Target, a DUF402 domain-containing protein from Bacillales: MKRKFGDRANWRRISRRRFTCRYVESERFTGYITLYTIYNLKEPLWKTYGNHTYRIADKGYSWLQYFPENCHYIVTAMFNERQEIIQWYIDTCKIQGVTDQGVPWFDDLYLDVVVLSNGEVFLLDEDELDDALRRSDITTEDYNLATLTAKHLLHEIDAHQFPYFMMSLEHRKQLFENGEFRRKI

Starting design, a 69-residue minibinder: SEDREFVELVLELARQAMAEILRRFAYIERKNGRLSEEDVERFEEMYRSKMKFFFDVMREYVERRRRRR

The binder lays two helices across the target. At one end, its Phe6, Leu9, Leu13, Phe53 and Val57 cover a helical face around target Leu145, Leu148 and His152, with polar contacts alongside. At the other, its Arg23, Arg24, Tyr27 and Ile28 meet a strand-and-loop region running from target Glu25 to Thr30.

All structures and binding outcomes here are predictions, with no measured affinities behind them. Mutations are always in the binder, and each mutant is compared with the baseline, the best design up to that point.

## Mutant 1: R23M+K50Y+V57R

Arg23 hydrogen-bonds to target Thr30 and the backbone of Ser26 and Glu27. Lys50 forms a salt bridge with target Glu156, and Val57 rests on target Leu148.

The predicted loss is large, and no reliable binding mode emerges. Two polar anchors are removed while a charge is placed beside a leucine, so any of the three could be responsible.

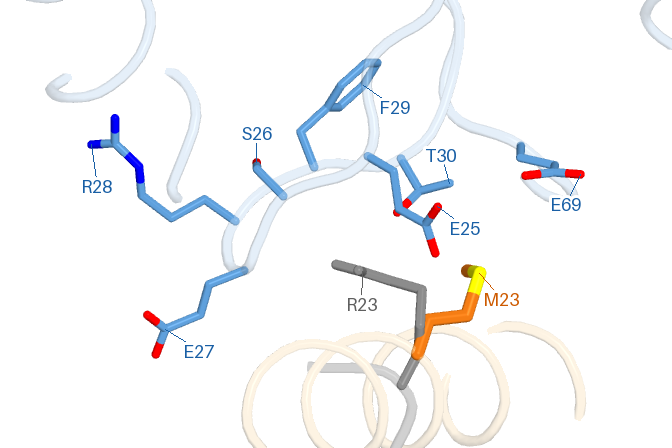
R23M near target Ser26, Glu27 and Thr30, with the old side chain gray, the new one orange and target residues blue. Throughout, dashed lines are the polar contacts of just the one model drawn; the text goes by what most predictions agree on, which may be fewer bonds.

## Mutant 2: R15E+R24G

Arg15 has no consistent partner, while Arg24 lies against target Glu27 and pairs with its charge.

This mutant is expected to be a much weaker binder. Glu15 makes no lasting contact, Gly24 only grazes Glu27, and the binder shifts, costing Arg23 its hydrogen bonds. Losing the salt bridge may loosen this end, though the charge reversal at 15 could also matter.

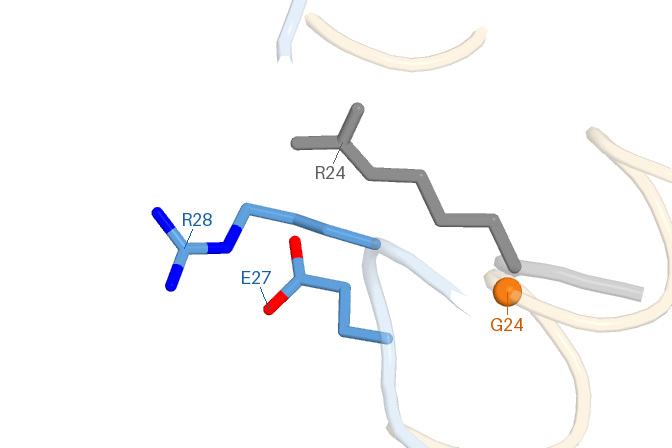
R24G beside target Glu27 and Arg28.

## Mutant 3: R23E+I28K

Arg23 donates hydrogen bonds to the target's Ser26–Thr30 segment, and Ile28 leans on target Glu27.

The pair is computed to be strongly unfavorable, leaving the binder's placement uncertain. Glutamate cannot donate those bonds and brings negative charge to an acidic region. Lys28 might seem a good partner for Glu27, but it does not rescue the combination.

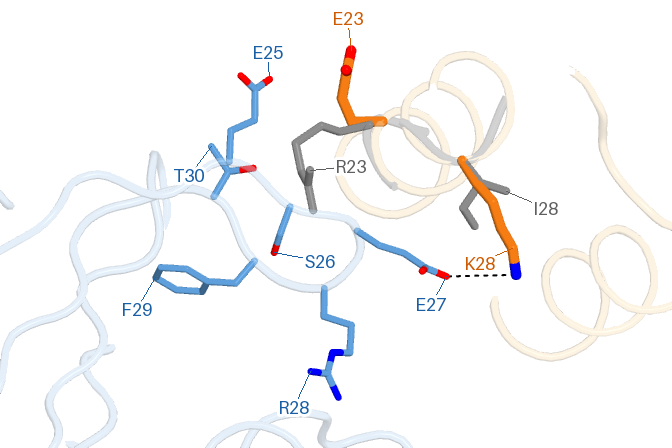
R23E and I28K near target Ser26, Glu27 and Thr30.

## Mutant 4: L9F+E60I

Leu9 fits against target Asn144, Leu145 and Leu148. Glu60 forms a salt bridge with target Lys151.

Predicted affinity is far lower, and the model cannot settle on a complex. A rigid ring may be too bulky for the leucine's space, and isoleucine cannot replace the ion pair.

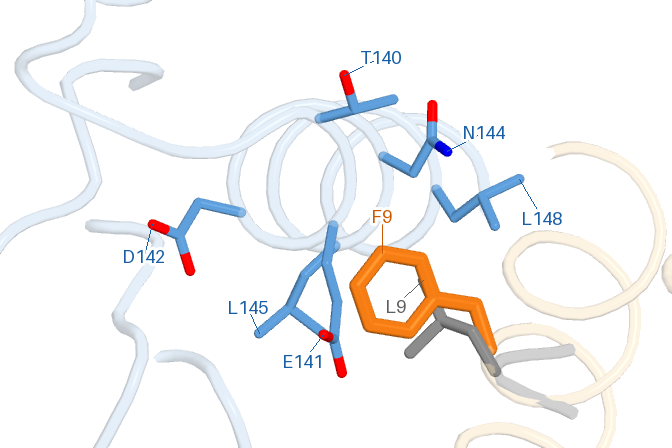
L9F against target Asn144, Leu145 and Leu148.

## Mutant 5: S49Q+V57I+E60Y

Ser49 hydrogen-bonds to target His155 and Gln161, Val57 touches target Leu148, and Glu60 pairs with target Lys151.

The result is a large predicted loss, with no dependable pose to inspect. All three side chains grow, so crowding is plausible. Glutamine may overshoot partners that a short serine reaches comfortably.

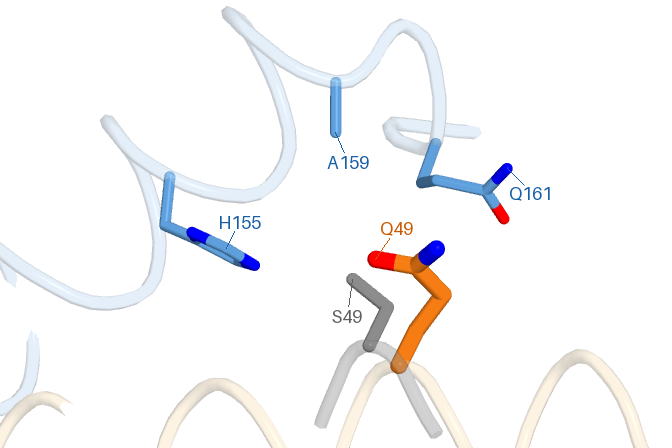
S49Q near target His155 and Gln161.

## Mutant 6: V10M+R23Y+E45S

Val10 and Glu45 only brush target Leu148 and Gln161, respectively. Arg23 holds its hydrogen bonds around target Thr30.

These mutations are computed to be highly unfavorable, and the docking is unresolved. Arg23 is the natural suspect, since tyrosine lacks its charge and multiple donors, but it has never been changed alone.

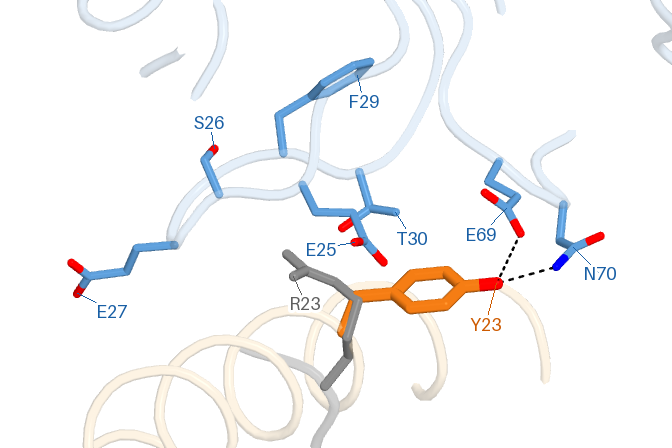
R23Y near target Ser26, Glu27, Thr30 and Glu69.

## Mutant 7: A19Q+E20N+E44G

Ala19 and Glu20 on the first helix, and Glu44 on the second, make no persistent contact with the target.

This mutant is expected to be a stronger binder, and it becomes the baseline. Gln19 hydrogen-bonds to target Asn70, while Asn20 nestles against that residue and bonds to both its side chain and backbone. The binder's Gln16 now engages Asn70 too. Arg23 trades its old hydrogen bonds for a salt bridge with target Glu69, and Gly44 stays out of contact.

Amides can both donate and accept hydrogen bonds, which suits an asparagine and exposed loop backbone. The new network probably explains the gain, although removing two negative charges could also help.

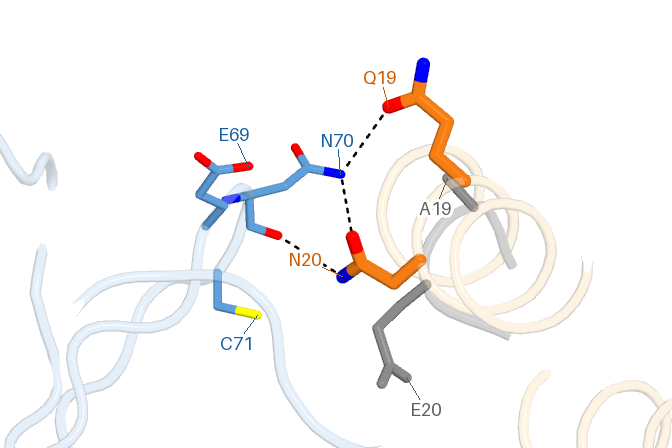
E20N and A19Q beside target Glu69, Asn70 and Cys71.

## Mutant 8: R24G+V62E

Arg24 still lies along target Glu27 and forms a salt bridge with it. Val62 has no regular target partner.

Predicted affinity is higher, so both mutations join the baseline. Gly24 hardly reaches Glu27 and Glu62 has no stable contact, so the contacts do not explain the gain.

R24G was also part of mutant 2's large predicted loss. Perhaps the Asn70 network now makes Arg24 dispensable, or perhaps R15E was the problem there.

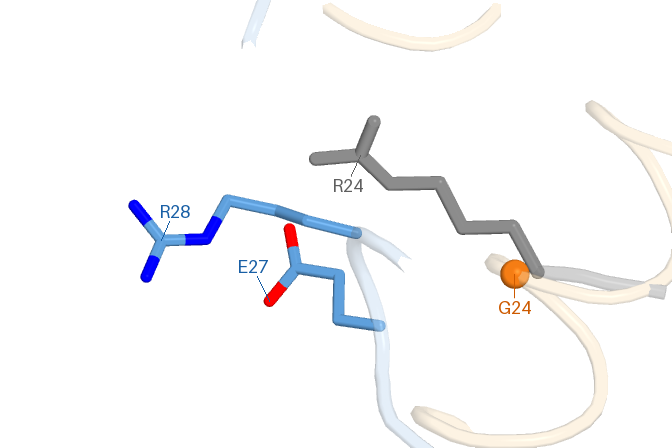
R24G next to target Glu27 and Arg28.

## Mutant 9: N20D+R42Q+F53M

Asn20 bonds to target Asn70, and in this baseline Arg42 forms a salt bridge with target Glu27. Phe53 spreads across target Lys151, His152 and His155.

A large predicted loss follows, with no trustworthy arrangement of the chains. Each substitution gives up something potentially useful: an amide donor, a positive charge and a flat ring suited to histidines. Their costs cannot be separated.

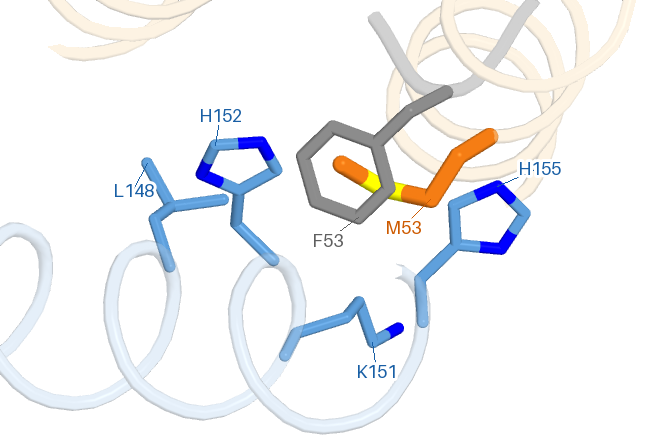
F53M among target Leu148, Lys151, His152 and His155.

## Mutant 10: I28V+D39E+R64K

Ile28 touches target Glu27, whereas Asp39 and Arg64 have no sustained contacts in the baseline.

Predicted affinity is essentially unchanged, and the baseline is kept. Val28 still reaches Glu27, while Glu39 and Lys64 remain unengaged. These swaps preserve charge and hydrophobic character, which probably explains the tolerance.

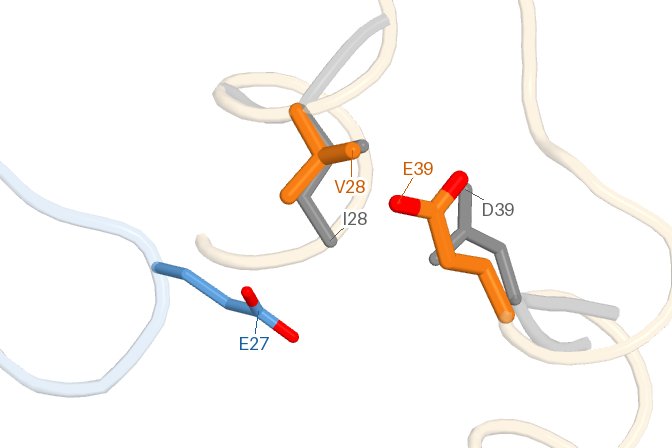
I28V and D39E shown with target Glu27.

## Mutant 11: R42I+E45Q

Arg42 pairs with target Glu27, and Glu45 just skims target Gln161.

The mutant is expected to be a far weaker binder. Neither new residue keeps a contact. Elsewhere, binder Asn20 loses its close fit against target Asn70, as does binder Lys50 against target His152. The missing salt bridge is the likelier cause, especially with Arg24 no longer there to pair with Glu27.

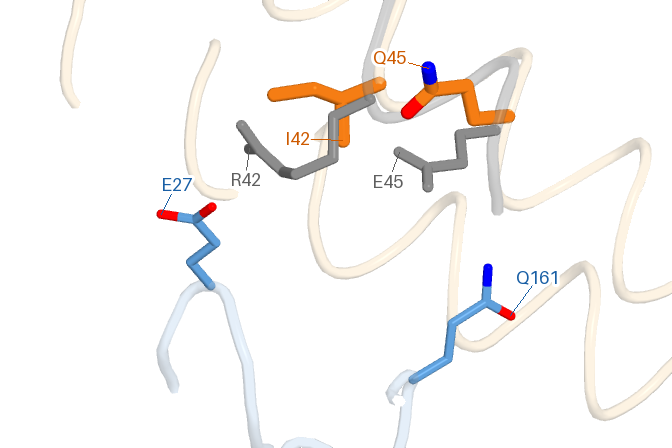
R42I and E45Q shown with target Glu27 and Gln161.

## Mutant 12: Y27Q+K50Y

Binder Tyr27 covers target Glu25, Ser26 and Glu27. Lys50 runs along target His152 and pairs with Glu156.

This combination is computed to be very unfavorable, and no convincing complex forms. Glutamine lacks the ring's broad surface, and tyrosine lacks lysine's charge. K50Y also appears in mutant 1, which adds suspicion without isolating it.

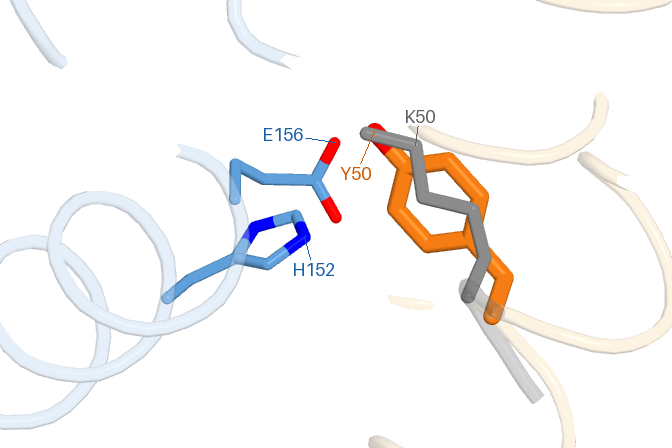
K50Y, overlaid on the baseline pose, with target His152 and Glu156.

## Mutant 13: F6M+R23A+V57E

Phe6 contacts target Asn144 and Leu148, Arg23 touches target Thr30 and pairs with Glu69, and Val57 sits on target Leu148.

Predicted affinity is much lower. Met6 keeps only Asn144, and Ala23 loses both partners. Glu57 retains Leu148 and gains a salt bridge to target Lys151, while binder Val10 and Phe53 also close on Leu148. However, Gln16, Gln19 and Asn20 each lose a hydrogen bond to target Asn70.

Arg23 may help hold that network in position, and the new contacts apparently cannot make up for the losses.

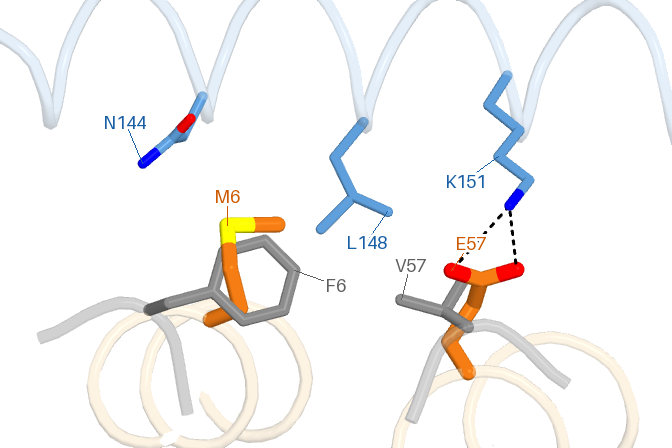
F6M and V57E near target Asn144, Leu148 and Lys151.

## Mutant 14: G24P+V57A

Gly24 makes only glancing contact with target Glu27, and Val57 lies against target Leu148.

The predicted loss is severe, and the binding geometry is left undetermined. Proline inside the first helix removes a backbone hydrogen bond and may kink it, while alanine may be too short to cover Leu148.

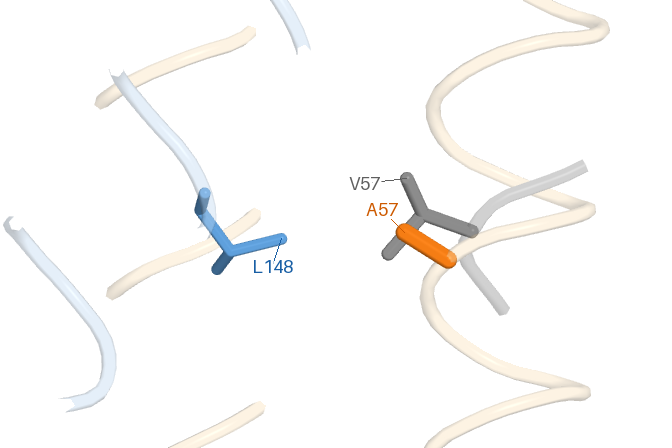
V57A beside target Leu148.

## Mutant 15: L9I+G24E+Y27F

Leu9 meets target Asn144, Leu145 and Leu148. Gly24 is at the fringe of target Glu27, and Tyr27 spans target Glu25 through Glu27.

Together these are computed to be strongly unfavorable. Ile9 contacts target Glu141 and Leu145 but gives up Asn144 and Leu148, and Glu24 presses a like charge against Glu27. Phe27 keeps the ring's contacts, while binder Lys50 slips off target His152. Repulsion at 24 and altered branching at 9 are the likeliest causes.

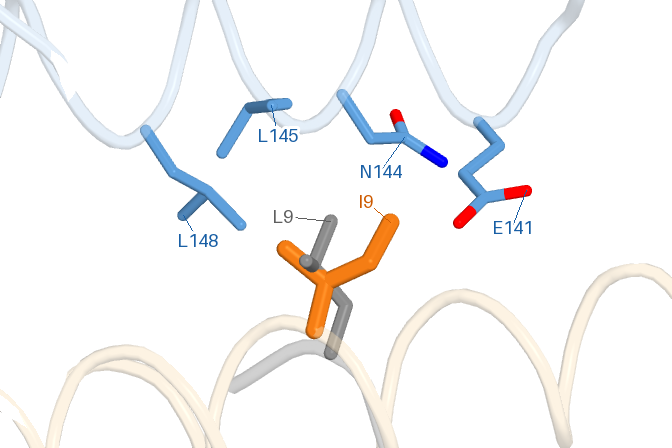
L9I among target Glu141, Asn144, Leu145 and Leu148.

## Mutant 16: I28V+S49R+K50V

Ile28 rests on target Glu27. Ser49 bonds to target His155 and Gln161, and Lys50 engages target His152 and Glu156.

A much weaker binder is expected, with no well-defined pose. Since I28V was tolerated in mutant 10, suspicion falls on the other two. Arginine may crowd the serine's site, and valine has neither lysine's reach nor its charge.

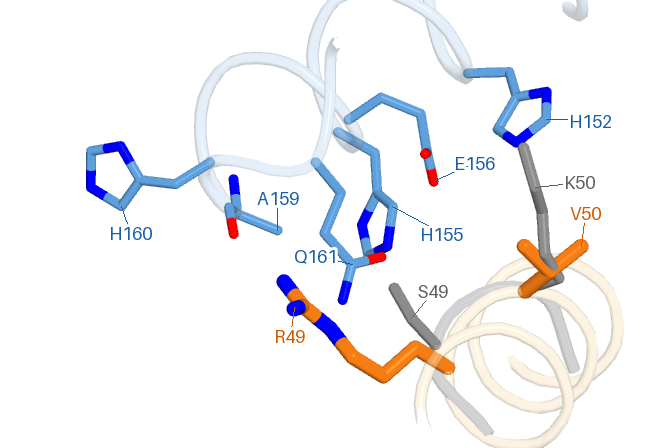
S49R and K50V, overlaid on the baseline pose, with target His152, His155, Glu156 and Gln161.

## Mutant 17: Y27F+E45T

Tyr27 lies over target Glu25, Ser26 and Glu27, and Glu45 is in marginal contact with target Gln161.

The pair is computed to be about neutral, so the baseline stands. Phe27 covers the same residues and Thr45 still brushes Gln161, though binder Asn20 sits less snugly on target Asn70. The tyrosine hydroxyl appears dispensable, which points to the other two mutations in mutant 15.

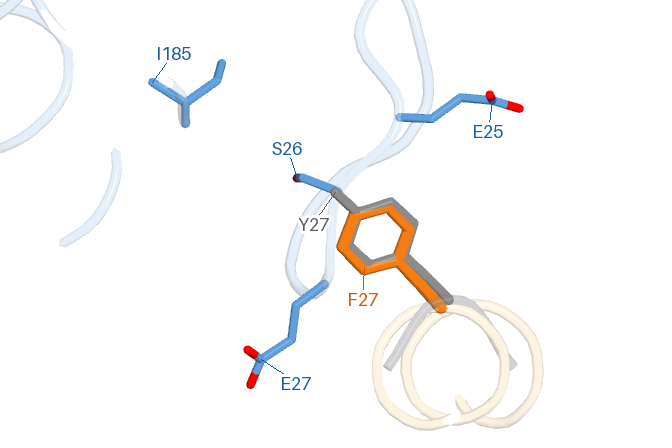
Y27F with target Glu25, Ser26, Glu27 and Ile185.

## What this target wants

The best design is mutant 8, carrying A19Q+E20N+R24G+E44G+V62E. It has a confidently modelled interface and higher predicted affinity than the start.

Final sequence: SEDREFVELVLELARQAMQNILRGFAYIERKNGRLSEEDVERFGEMYRSKMKFFFDVMREYEERRRRRR

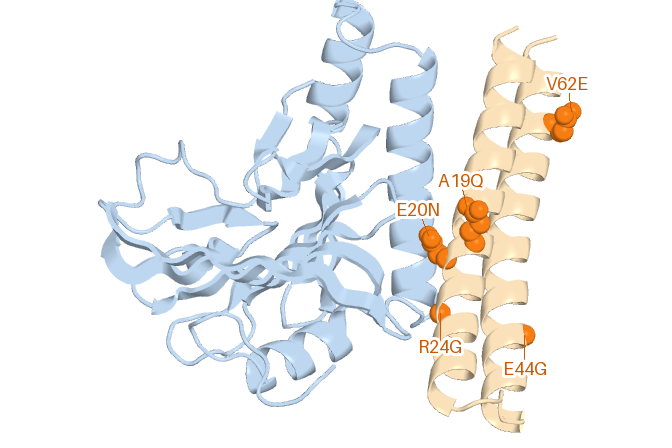
The final complex, with the target pale blue, the binder pale orange and side chains that differ from the start as orange spheres.

The predictions favor closely fitted hydrophobic side chains on the target's helical face. Binder Phe6, Leu9, Leu13 and Val57 surround target Leu148, and Phe53 and Phe54 cover target His152. Beside them, a small hydrogen-bonding residue at binder position 49 suits target His155 and Gln161.

At the target's Asn70 loop, the predictions favor neutral amides at binder positions 16, 19 and 20. Long, positive side chains suit the acidic residues, with binder Arg23, Arg42 and Lys50 meeting target Glu69, Glu27 and Glu156, respectively. Position 27 appears to want an aromatic ring, either tyrosine or phenylalanine, and 28 accepts isoleucine or valine.

The predictions argue against removing those positive charges, placing an acid or proline at 24, enlarging 49, or reshaping 9 and 57. Because every mutant combines changes, these are inferred preferences, and none proves the worth of a single residue.